# Side-chain swaps in an antibody Fv against a Caudoviricetes coil-containing protein

The starting design is an antibody Fv modelled across helices and a short strand of a coil-containing protein from an unclassified Caudoviricetes virus. All structures and outcomes here are predictions, not experimental results.

Target: MNNPIYDLDELSITWQRIVSCSKGELSNALYKGVTDKLSSNMVKYLEGYEYDIDELSKSYQRIASVSGSDHKLSKLLLSKISEQL

Starting design: VH: EVQLQESGPSLVKPSQTLSLTCSVTGDSNILSARSWIRKFPGNKLEYMGYITYYGSIFYHPSLKSRISITRDTSKNQYYLQLNSVTTEDTATYYCARGLLKYWGQGTSVTVSS VL: DIVLTQSPATLSVTPGDSVSLSCRASQSVSNRLHWYQQKSHESPRLLIKYISKRESGIPSRFSGSGSGTDFTLSINSVETEDFGMYFCQQSQDLPKTFGGGTKLEIK

Modelled complex:
């Protein structure tokens, strides 16, 4: 039976693919719709659930590599990492 | 160092609203979730809910109709309101943050006539 | 809600004994199982996170193990400062829930 907690690893991989791939391949409306949905889900789960530092670090690397360290998701991931240090 | 401190009344009458404040000092991690937990007589712990910097809120389903968690980020404070209290709400109330590494000292609240 | 059942309810030991505390979940909590200690008149203290990862400053005599639904906190050679309450807590599902606790007391 599937666990209701969303897989952070899967979300961050999907983010990386969409952001890397979508320049020139997706309409602006589709790109915004998909990234808004992914971002909303990642914020919801990072704020409400606990992930270990290995999961957080992998996800941080993926988000920061395509969106930069100042991105909302990157900052939230660093916040969660610092909670555990 | 992160410090959390609960404040509020120690005695509340049945049917009234319990209002508590958590004051946070020394915490540069403003994005970490801010939680309320209570411990009943008999050592039972209950996670009541949280509020986050981006505005996400969670309330325990058994409290959903009576609980409100709010914040004032300019004062580094967050708040618990529990409406229509009964003697079964008698407990020690804690504020905590993140993975529940940092806890306040707790404040004992008795609901009694 | 995920129910966490801790056993035994009370464990009476002499300093120097080694003990194991059990926590069982009503459904899988993956690796999101954490252990807290609470001494009289103190707030809970995080001991072990994610089954087996000791929090900073926690003595090496504390260790955690288990998987899925069945978890153990072990204390190797109990010291006098270890007496108190121990709680497991899951963060897999909302609401987050705590076990009923195990009281570790001096024999």
């Amino acid at each position: 039976m599937n666990n209701p907690i969303y897989d952070l690893d899967e979300l961050s991989i999907t983010w990386q693919r969409i952001v890397s791939c979508s320049k020139g391949e997706l309409s602006n409306a589709l790109y915004k719709g998909v990234t808004d949905k992914l971002s909303s889900n990642m914020v919801k789960y990072l704020e409400g659930y606990e992930y270990d530092i290995d999961e957080l670090s992998k996800s941080y690397q993926r988000i920061a590599s395509v969106s930069g360290s100042d991105h909302k998701l990157s900052k939230l991931l660093l916040s969660k990492i610092s909670e555990q240090l | 160092e992160v410090q959390l401190q609960e404040s509020g009344p120690s005695l509340v009458k049945p049917s009234q609203t319990l209002s508590l404040t958590c004051s946070v000092t020394g915490d540069s991690n403003i994005l970490s979730a801010r939680s309320w937990i209570r411990k009943f007589p008999g050592n039972k712990l209950e996670y009541m809910g949280y509020i986050t910097y981006y505005g996400s809120i969670f309330y325990h389903p058994s409290l959903k109709s009576r609980i409100s968690i709010t914040r004032d980020t300019s004062k580094n404070q967050y708040y618990l309101q529990l409406n229509s209290v009964t003697t079964e709400d008698t407990a020690t109330y804690y504020c905590a943050r993140g993975l529940l590494k940092y806890w306040g000292q707790g404040t004992s609240v008795t609901v009694s006539s | 809600d995920i129910v966490l059942t801790q056993s035994p309810a009370t464990l009476s030991v002499t300093p120097g004994d080694s003990v194991s505390l059990s926590c069982r979940a009503s459904q899988s909590v993956s690796n999101r199982l954490h252990w807290y200690q609470q001494k009289s008149h103190e707030s809970p203290r995080l001991l072990i996170k994610y089954i087996s990862k000791r929090e900073s400053g926690i003595p090496s005599r504390f260790s955690g193990s288990g998987s899925g639904t069945d978890f153990t906190l072990s204390i190797n050679s109990v010291e006098t400062e270890d007496f108190g309450m121990y709680f497991c807590q899951q963060s897999q599902d909302l609401p987050k829930t705590f076990g009923g606790g195990t009281k570790l007391e001096i024999k």

Numbering is sequential along each chain; H: and L: mark the heavy and light chains, and unprefixed residues belong to the target. CDR-H1 lies against the helix bearing Ser79 and Glu83, while CDR-H2 surrounds Glu47. The light chain covers the Tyr49–Tyr51 strand and reaches Ile5, Asp52 and Gln84. Each candidate is compared with its parent, the best design so far.

## 1. H:S32Y and L:Y50A

The H:S32Y, L:Y50A variant is predicted to bind far worse. In the parent, H:Ser32 hydrogen-bonds to Glu83, and L:Tyr50 in CDR-L2 rests against Glu50, Tyr51, Asp52 and Gln84. The candidate cannot be placed reliably. Tyrosine may crowd the serine's site, while alanine gives up a broad aromatic surface.

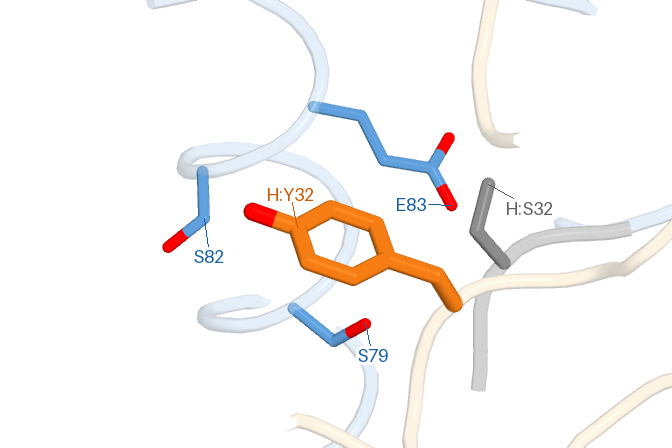
H:S32Y near target Ser79, Ser82 and Glu83, with the old side chain gray, the new orange and target residues blue. Dashes in these pictures mark polar contacts in a single prediction; the text counts only contacts that most of the models share.

## 2. H:Y50T and L:Q92N

H:Y50T with L:Q92N shows poorer predicted binding. The parent's H:Tyr50 covers Gly48, and L:Gln92 in CDR-L3 touches Ile5. The new pose is uncertain, but both replacements are shorter and may fall short of these partners.

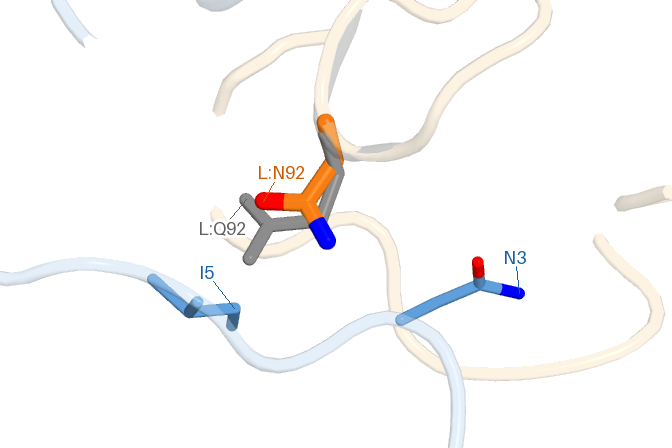
L:Q92N near target Asn3 and Ile5.

## 3. H:Y54L and L:K49R

With H:Y54L and L:K49R, modelled affinity diminishes. H:Tyr54 in CDR-H2 lies against Glu47 and Lys72 in the parent, and framework L:Lys49 hydrogen-bonds to the Gln84 backbone. No dependable pose emerges. Leucine lacks the ring and hydroxyl, and arginine keeps the charge but changes its geometry; either could matter.

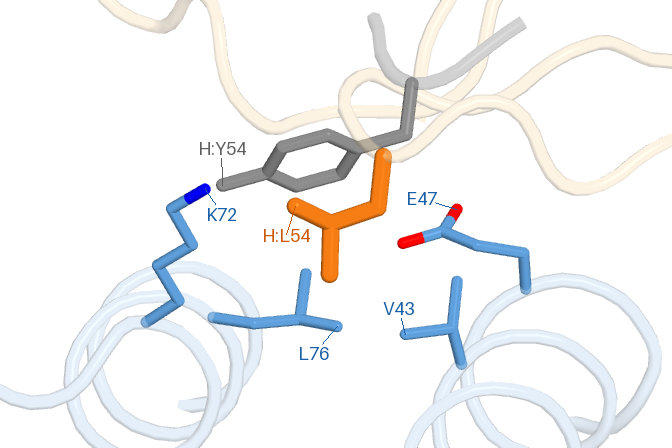
H:Y54L near target Val43, Glu47, Lys72 and Leu76.

## 4. L:D93S and L:P95Q

The interface with L:D93S and L:P95Q is likely far better than the parent's, and both swaps are carried forward. L:Asp93 only grazes Asn3, Pro4, Ile5 and Tyr49, and neither new CDR-L3 residue holds a steady contact. Elsewhere, L:Arg32 gains a salt bridge to Asp52 and L:Lys49 bonds to the Leu85 backbone, while H:Asn29 loosens from Ser79 and Ser82. The effect seems indirect: removing a negative charge may suit this acidic surface, and replacing proline may relax the loop.

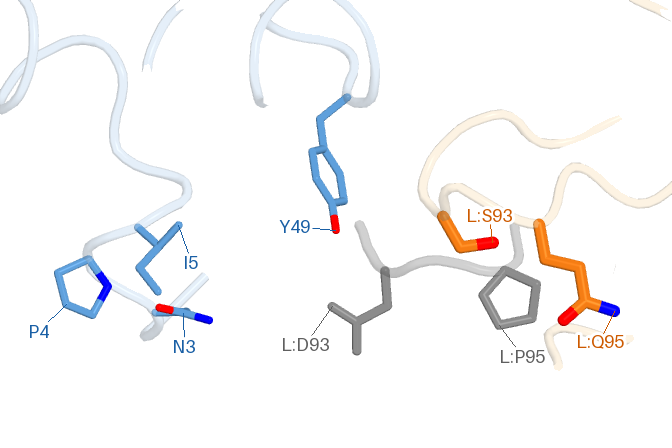
L:D93S and L:P95Q near target Asn3, Pro4, Ile5 and Tyr49.

## 5. H:G98V and L:H34K

The H:G98V, L:H34K variant is dropped, being expected to bind worse. In CDR-H3, valine only brushes Lys80 and Glu83, adding little over glycine. L:Lys34 forms a salt bridge to Glu50 where histidine had no lasting contact, but H:Leu31 loses Leu76, and H:Tyr54 loses Val43 and its backbone bond to Glu47. The new charge pair apparently cannot offset the disturbance.

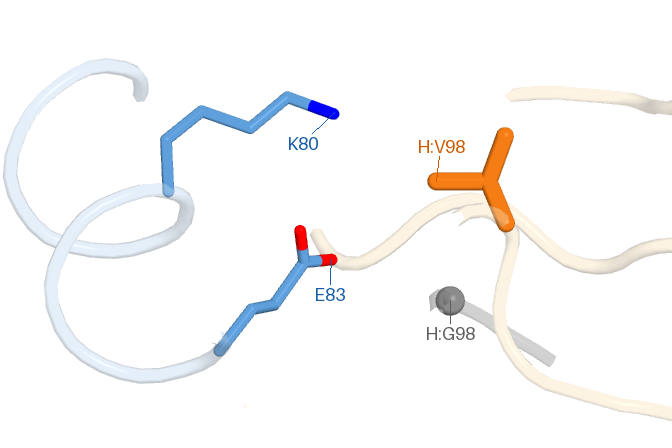
H:G98V near target Lys80 and Glu83.

## 6. H:S32M and H:Y54Q

H:S32M with H:Y54Q shows much poorer predicted binding. Methionine cannot reproduce the serine's hydrogen bond to Glu83, and glutamine lacks the ring that lay against Val43, Glu47 and Lys72. Both losses are plausible causes, although the candidate's placement is too uncertain to show either.

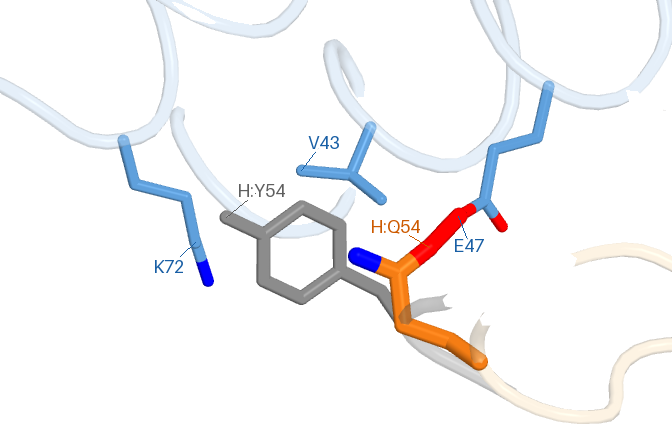
H:Y54Q near target Val43, Glu47 and Lys72.

## 7. H:L99I and L:Y50W

With H:L99I and L:Y50W, modelled affinity improves, and this candidate becomes the parent. H:Leu99 only skimmed Glu50 and Glu83, whereas isoleucine sits against Glu50 and Gln84. L:Trp50 gives up the tyrosine's hydrogen bond to Glu50 but keeps one to Gln84 and spreads over Glu50, Tyr51 and Asp52. H:Asn29 also recovers its bonds to the helix. Fuller packing around Glu50 may explain the gain, to which either swap could contribute.

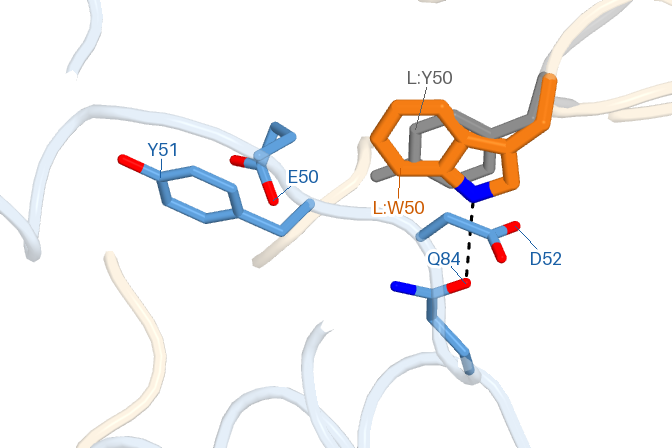
L:Y50W near target Glu50, Tyr51, Asp52 and Gln84, with the old binder superposed on the new pose.

## 8. H:K101R and L:S93W

The interface with H:K101R and L:S93W is likely about equal to the parent's, so neither is kept. In CDR-H3, lysine bonds to the Leu85 backbone, and arginine extends this to the Glu83 and Gln84 backbones. L:Trp93 reaches Asn2, Asn3 and Pro4, where serine had no steady partner. Meanwhile H:Asn29 loses its Ser82 bond and H:Leu31 leaves Lys75, perhaps cancelling these peripheral gains.

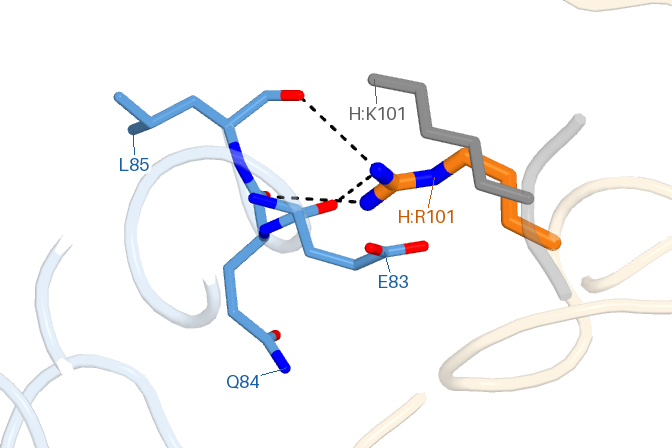
H:K101R near target Glu83, Gln84 and Leu85.

## 9. H:T52L and L:K96Y

The H:T52L, L:K96Y variant is predicted to bind far worse. H:Thr52 touches and hydrogen-bonds to Glu47 in the parent, while L:Lys96 in CDR-L3 lightly contacts Gly48 and Glu50. The candidate finds no reliable position. Losing a hydroxyl beside one glutamate and a positive charge beside another could each be costly.

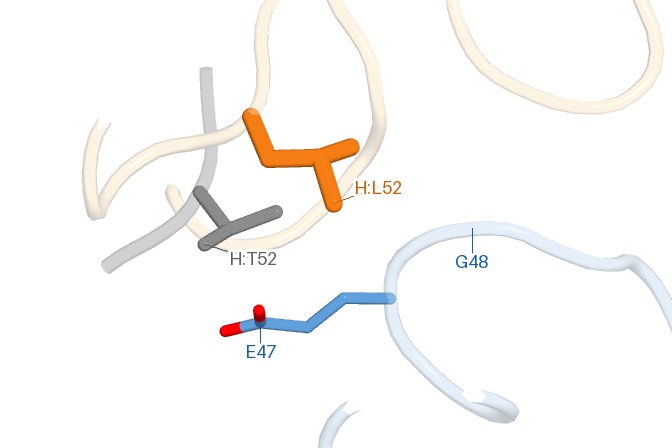
H:T52L near target Glu47 and Gly48.

## 10. H:S32R and L:K96H

H:S32R with L:K96H shows much poorer predicted binding, and its pose is unresolved. Arginine could in principle pair with Glu83, but may be too long for the site where serine bonds to it. Histidine is shorter than lysine and mostly neutral, so probably complements Glu50 less well.

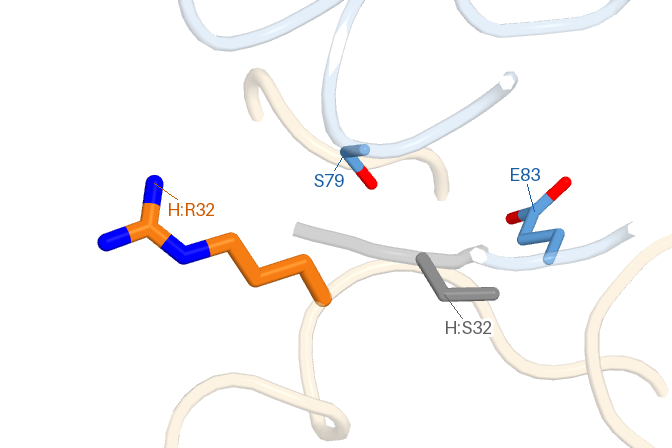
H:S32R near target Ser79 and Glu83, with the variant superposed on the earlier design's pose.

## 11. H:A33T and H:Y53F

With H:A33T and H:Y53F, modelled affinity rises, and both swaps pass into the parent. H:Ala33 scarcely met Glu83; threonine hydrogen-bonds to it through both backbone and side chain. H:Tyr53 only grazed Glu47; phenylalanine bonds to it through its backbone and nestles against Lys75, Leu76 and Ser79, displacing H:Leu31 as that helix patch's partner. H:Tyr50 and H:Tyr54 add bonds to the Gly48 and Lys72 backbones. Shedding the hydroxyl may let the ring settle onto this partly nonpolar surface, though neither swap is isolated.

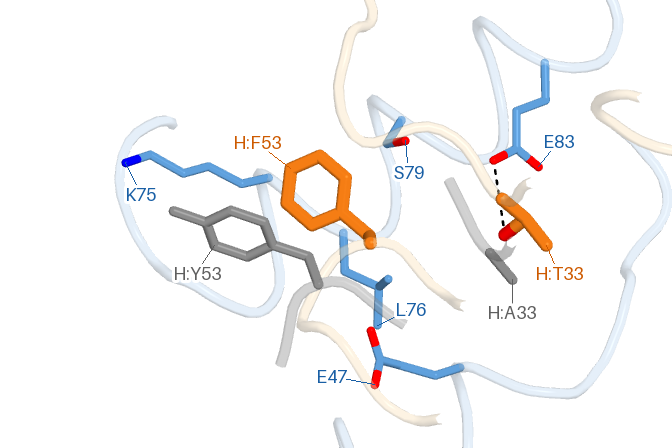
H:Y53F and H:A33T near target Glu47, Lys75, Leu76, Ser79 and Glu83.

## 12. H:L31Y and L:Q92F

The interface with H:L31Y and L:Q92F is likely worse than the parent's. H:Tyr31 touches Ser79 and bonds to it through its backbone, where leucine had no stable contact, and L:Phe92 meets Ile5 more firmly than glutamine did. However, H:Phe53 loses Lys75 and Leu76, and H:Asn29 loses a bond to Ser79. The two heavy-chain rings may compete for the same helix face.

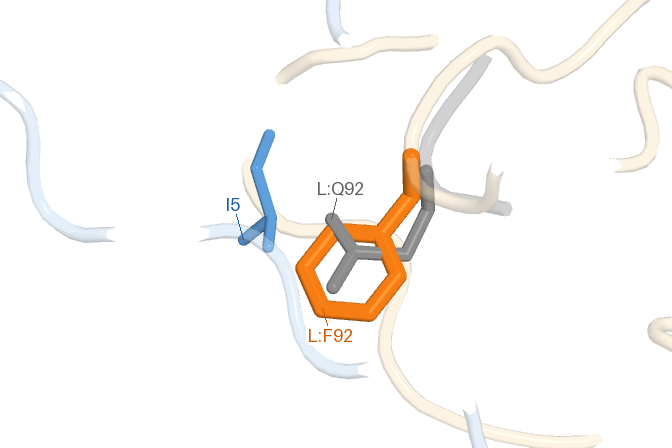
L:Q92F near target Ile5.

## 13. H:S56N and L:Q92F

The H:S56N, L:Q92F variant brings no appreciable predicted gain or loss, and the parent stands. In CDR-H2, asparagine preserves the serine's hydrogen bond to Glu47. L:Phe92 here only brushes Asn3 and Tyr49, remaining as marginal as glutamine. Its apparent tolerance suggests that H:L31Y was the liability in candidate 12.

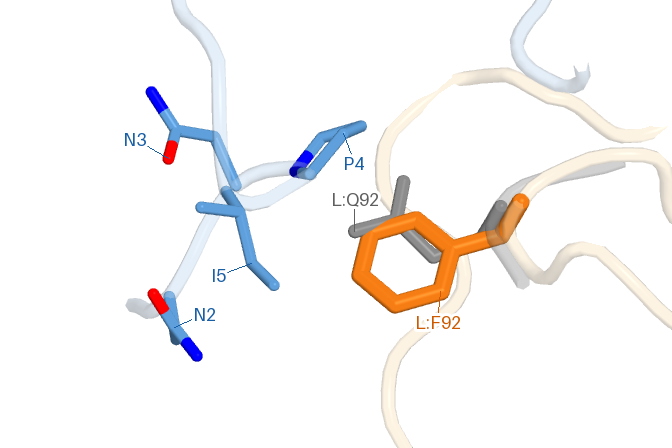
L:Q92F near target Asn2, Asn3, Pro4 and Ile5.

## 14. H:G55N and L:K96I

H:G55N with L:K96I shows much poorer predicted binding. H:Gly55 sits just beside Glu47, and L:Lys96 bonds to the Gly48 backbone; neither replacement keeps a steady contact. The bonds from H:Thr33 to Glu83 and H:Tyr50 to Gly48 also disappear. Isoleucine offers no side-chain donor or charge, and asparagine may alter the CDR-H2 turn.

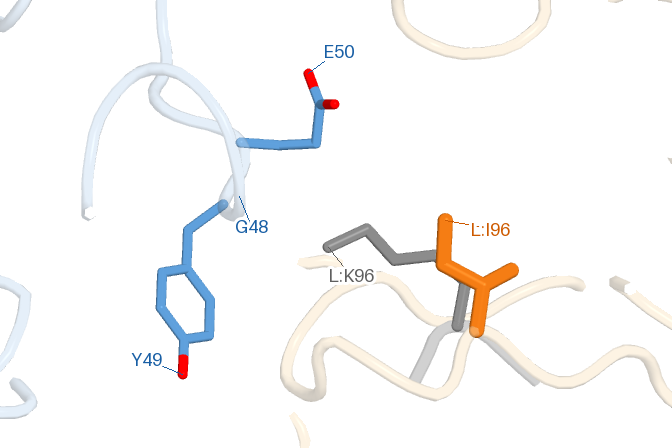
L:K96I near target Gly48, Tyr49 and Glu50.

## 15. H:Y54L and L:L94V

With H:Y54L and L:L94V, modelled affinity falls sharply. H:Tyr54 spans Val43, Glu47, Lys72 and Leu76 and bonds to the Lys72 backbone, whereas leucine retains only Glu47. Neighbouring H:Phe53 also loses Lys75 and its bond to Glu47. L:Val94 keeps the leucine's contacts with Gly48 and Tyr49, making the lost ring the likelier cause.

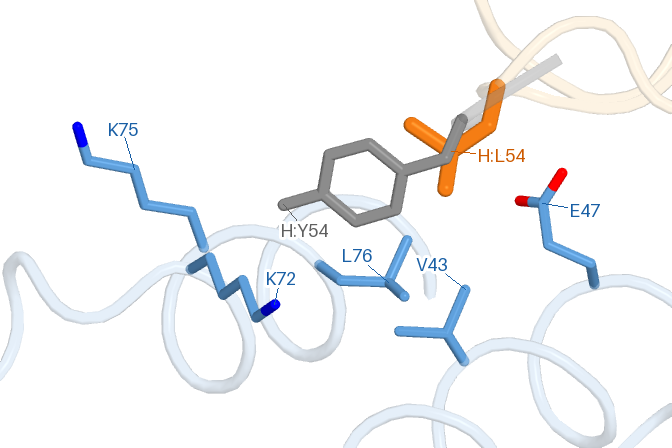
H:Y54L near target Val43, Glu47, Lys72, Lys75 and Leu76.

## The final design and what the target favors

Candidate 11 is the best overall, carrying H:A33T, H:Y53F, H:L99I, L:Y50W, L:D93S and L:P95Q. It is predicted to bind far better than the starting design, with a moderately confident interface.

Final design: VH: EVQLQESGPSLVKPSQTLSLTCSVTGDSNILSTRSWIRKFPGNKLEYMGYITFYGSIFYHPSLKSRISITRDTSKNQYYLQLNSVTTEDTATYYCARGILKYWGQGTSVTVSS VL: DIVLTQSPATLSVTPGDSVSLSCRASQSVSNRLHWYQQKSHESPRLLIKWISKRESGIPSRFSGSGSGTDFTLSINSVETEDFGMYFCQQSQSLQKTFGGGTKLEIK

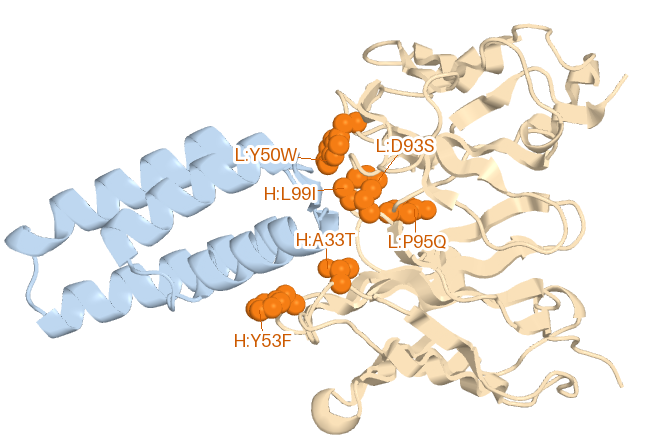
The whole final complex, with the target pale blue, the binder pale orange and side chains differing from the start as orange spheres.

The predictions favor aromatic rings against the helices, with H:Phe53 on Lys75, Leu76 and Ser79, and H:Tyr54 reaching Val43 and Lys72. Compact polar residues suit the glutamates: H:Thr52 and serine or asparagine at H:56 for Glu47, and H:Ser32 and H:Thr33 for Glu83. H:Tyr50 covers Gly48, while L:Trp50 and H:Ile99 supply bulk around Glu50 and Gln84. Lysines at L:96 and L:53 serve the Gly48 backbone and the Asp52/Asp54 pair, respectively, and CDR-L3 fares better with L:Asp93 and L:Pro95 replaced together.

The predictions disfavor enlarging H:Ser32, removing the ring at H:54, replacing L:Lys96 and, more tentatively, placing a ring at H:31. Since all swaps came in pairs, these preferences remain inferences. Extra contacts near the target's termini bring no evident benefit, and a new salt bridge appears not to repay lost packing against the helices.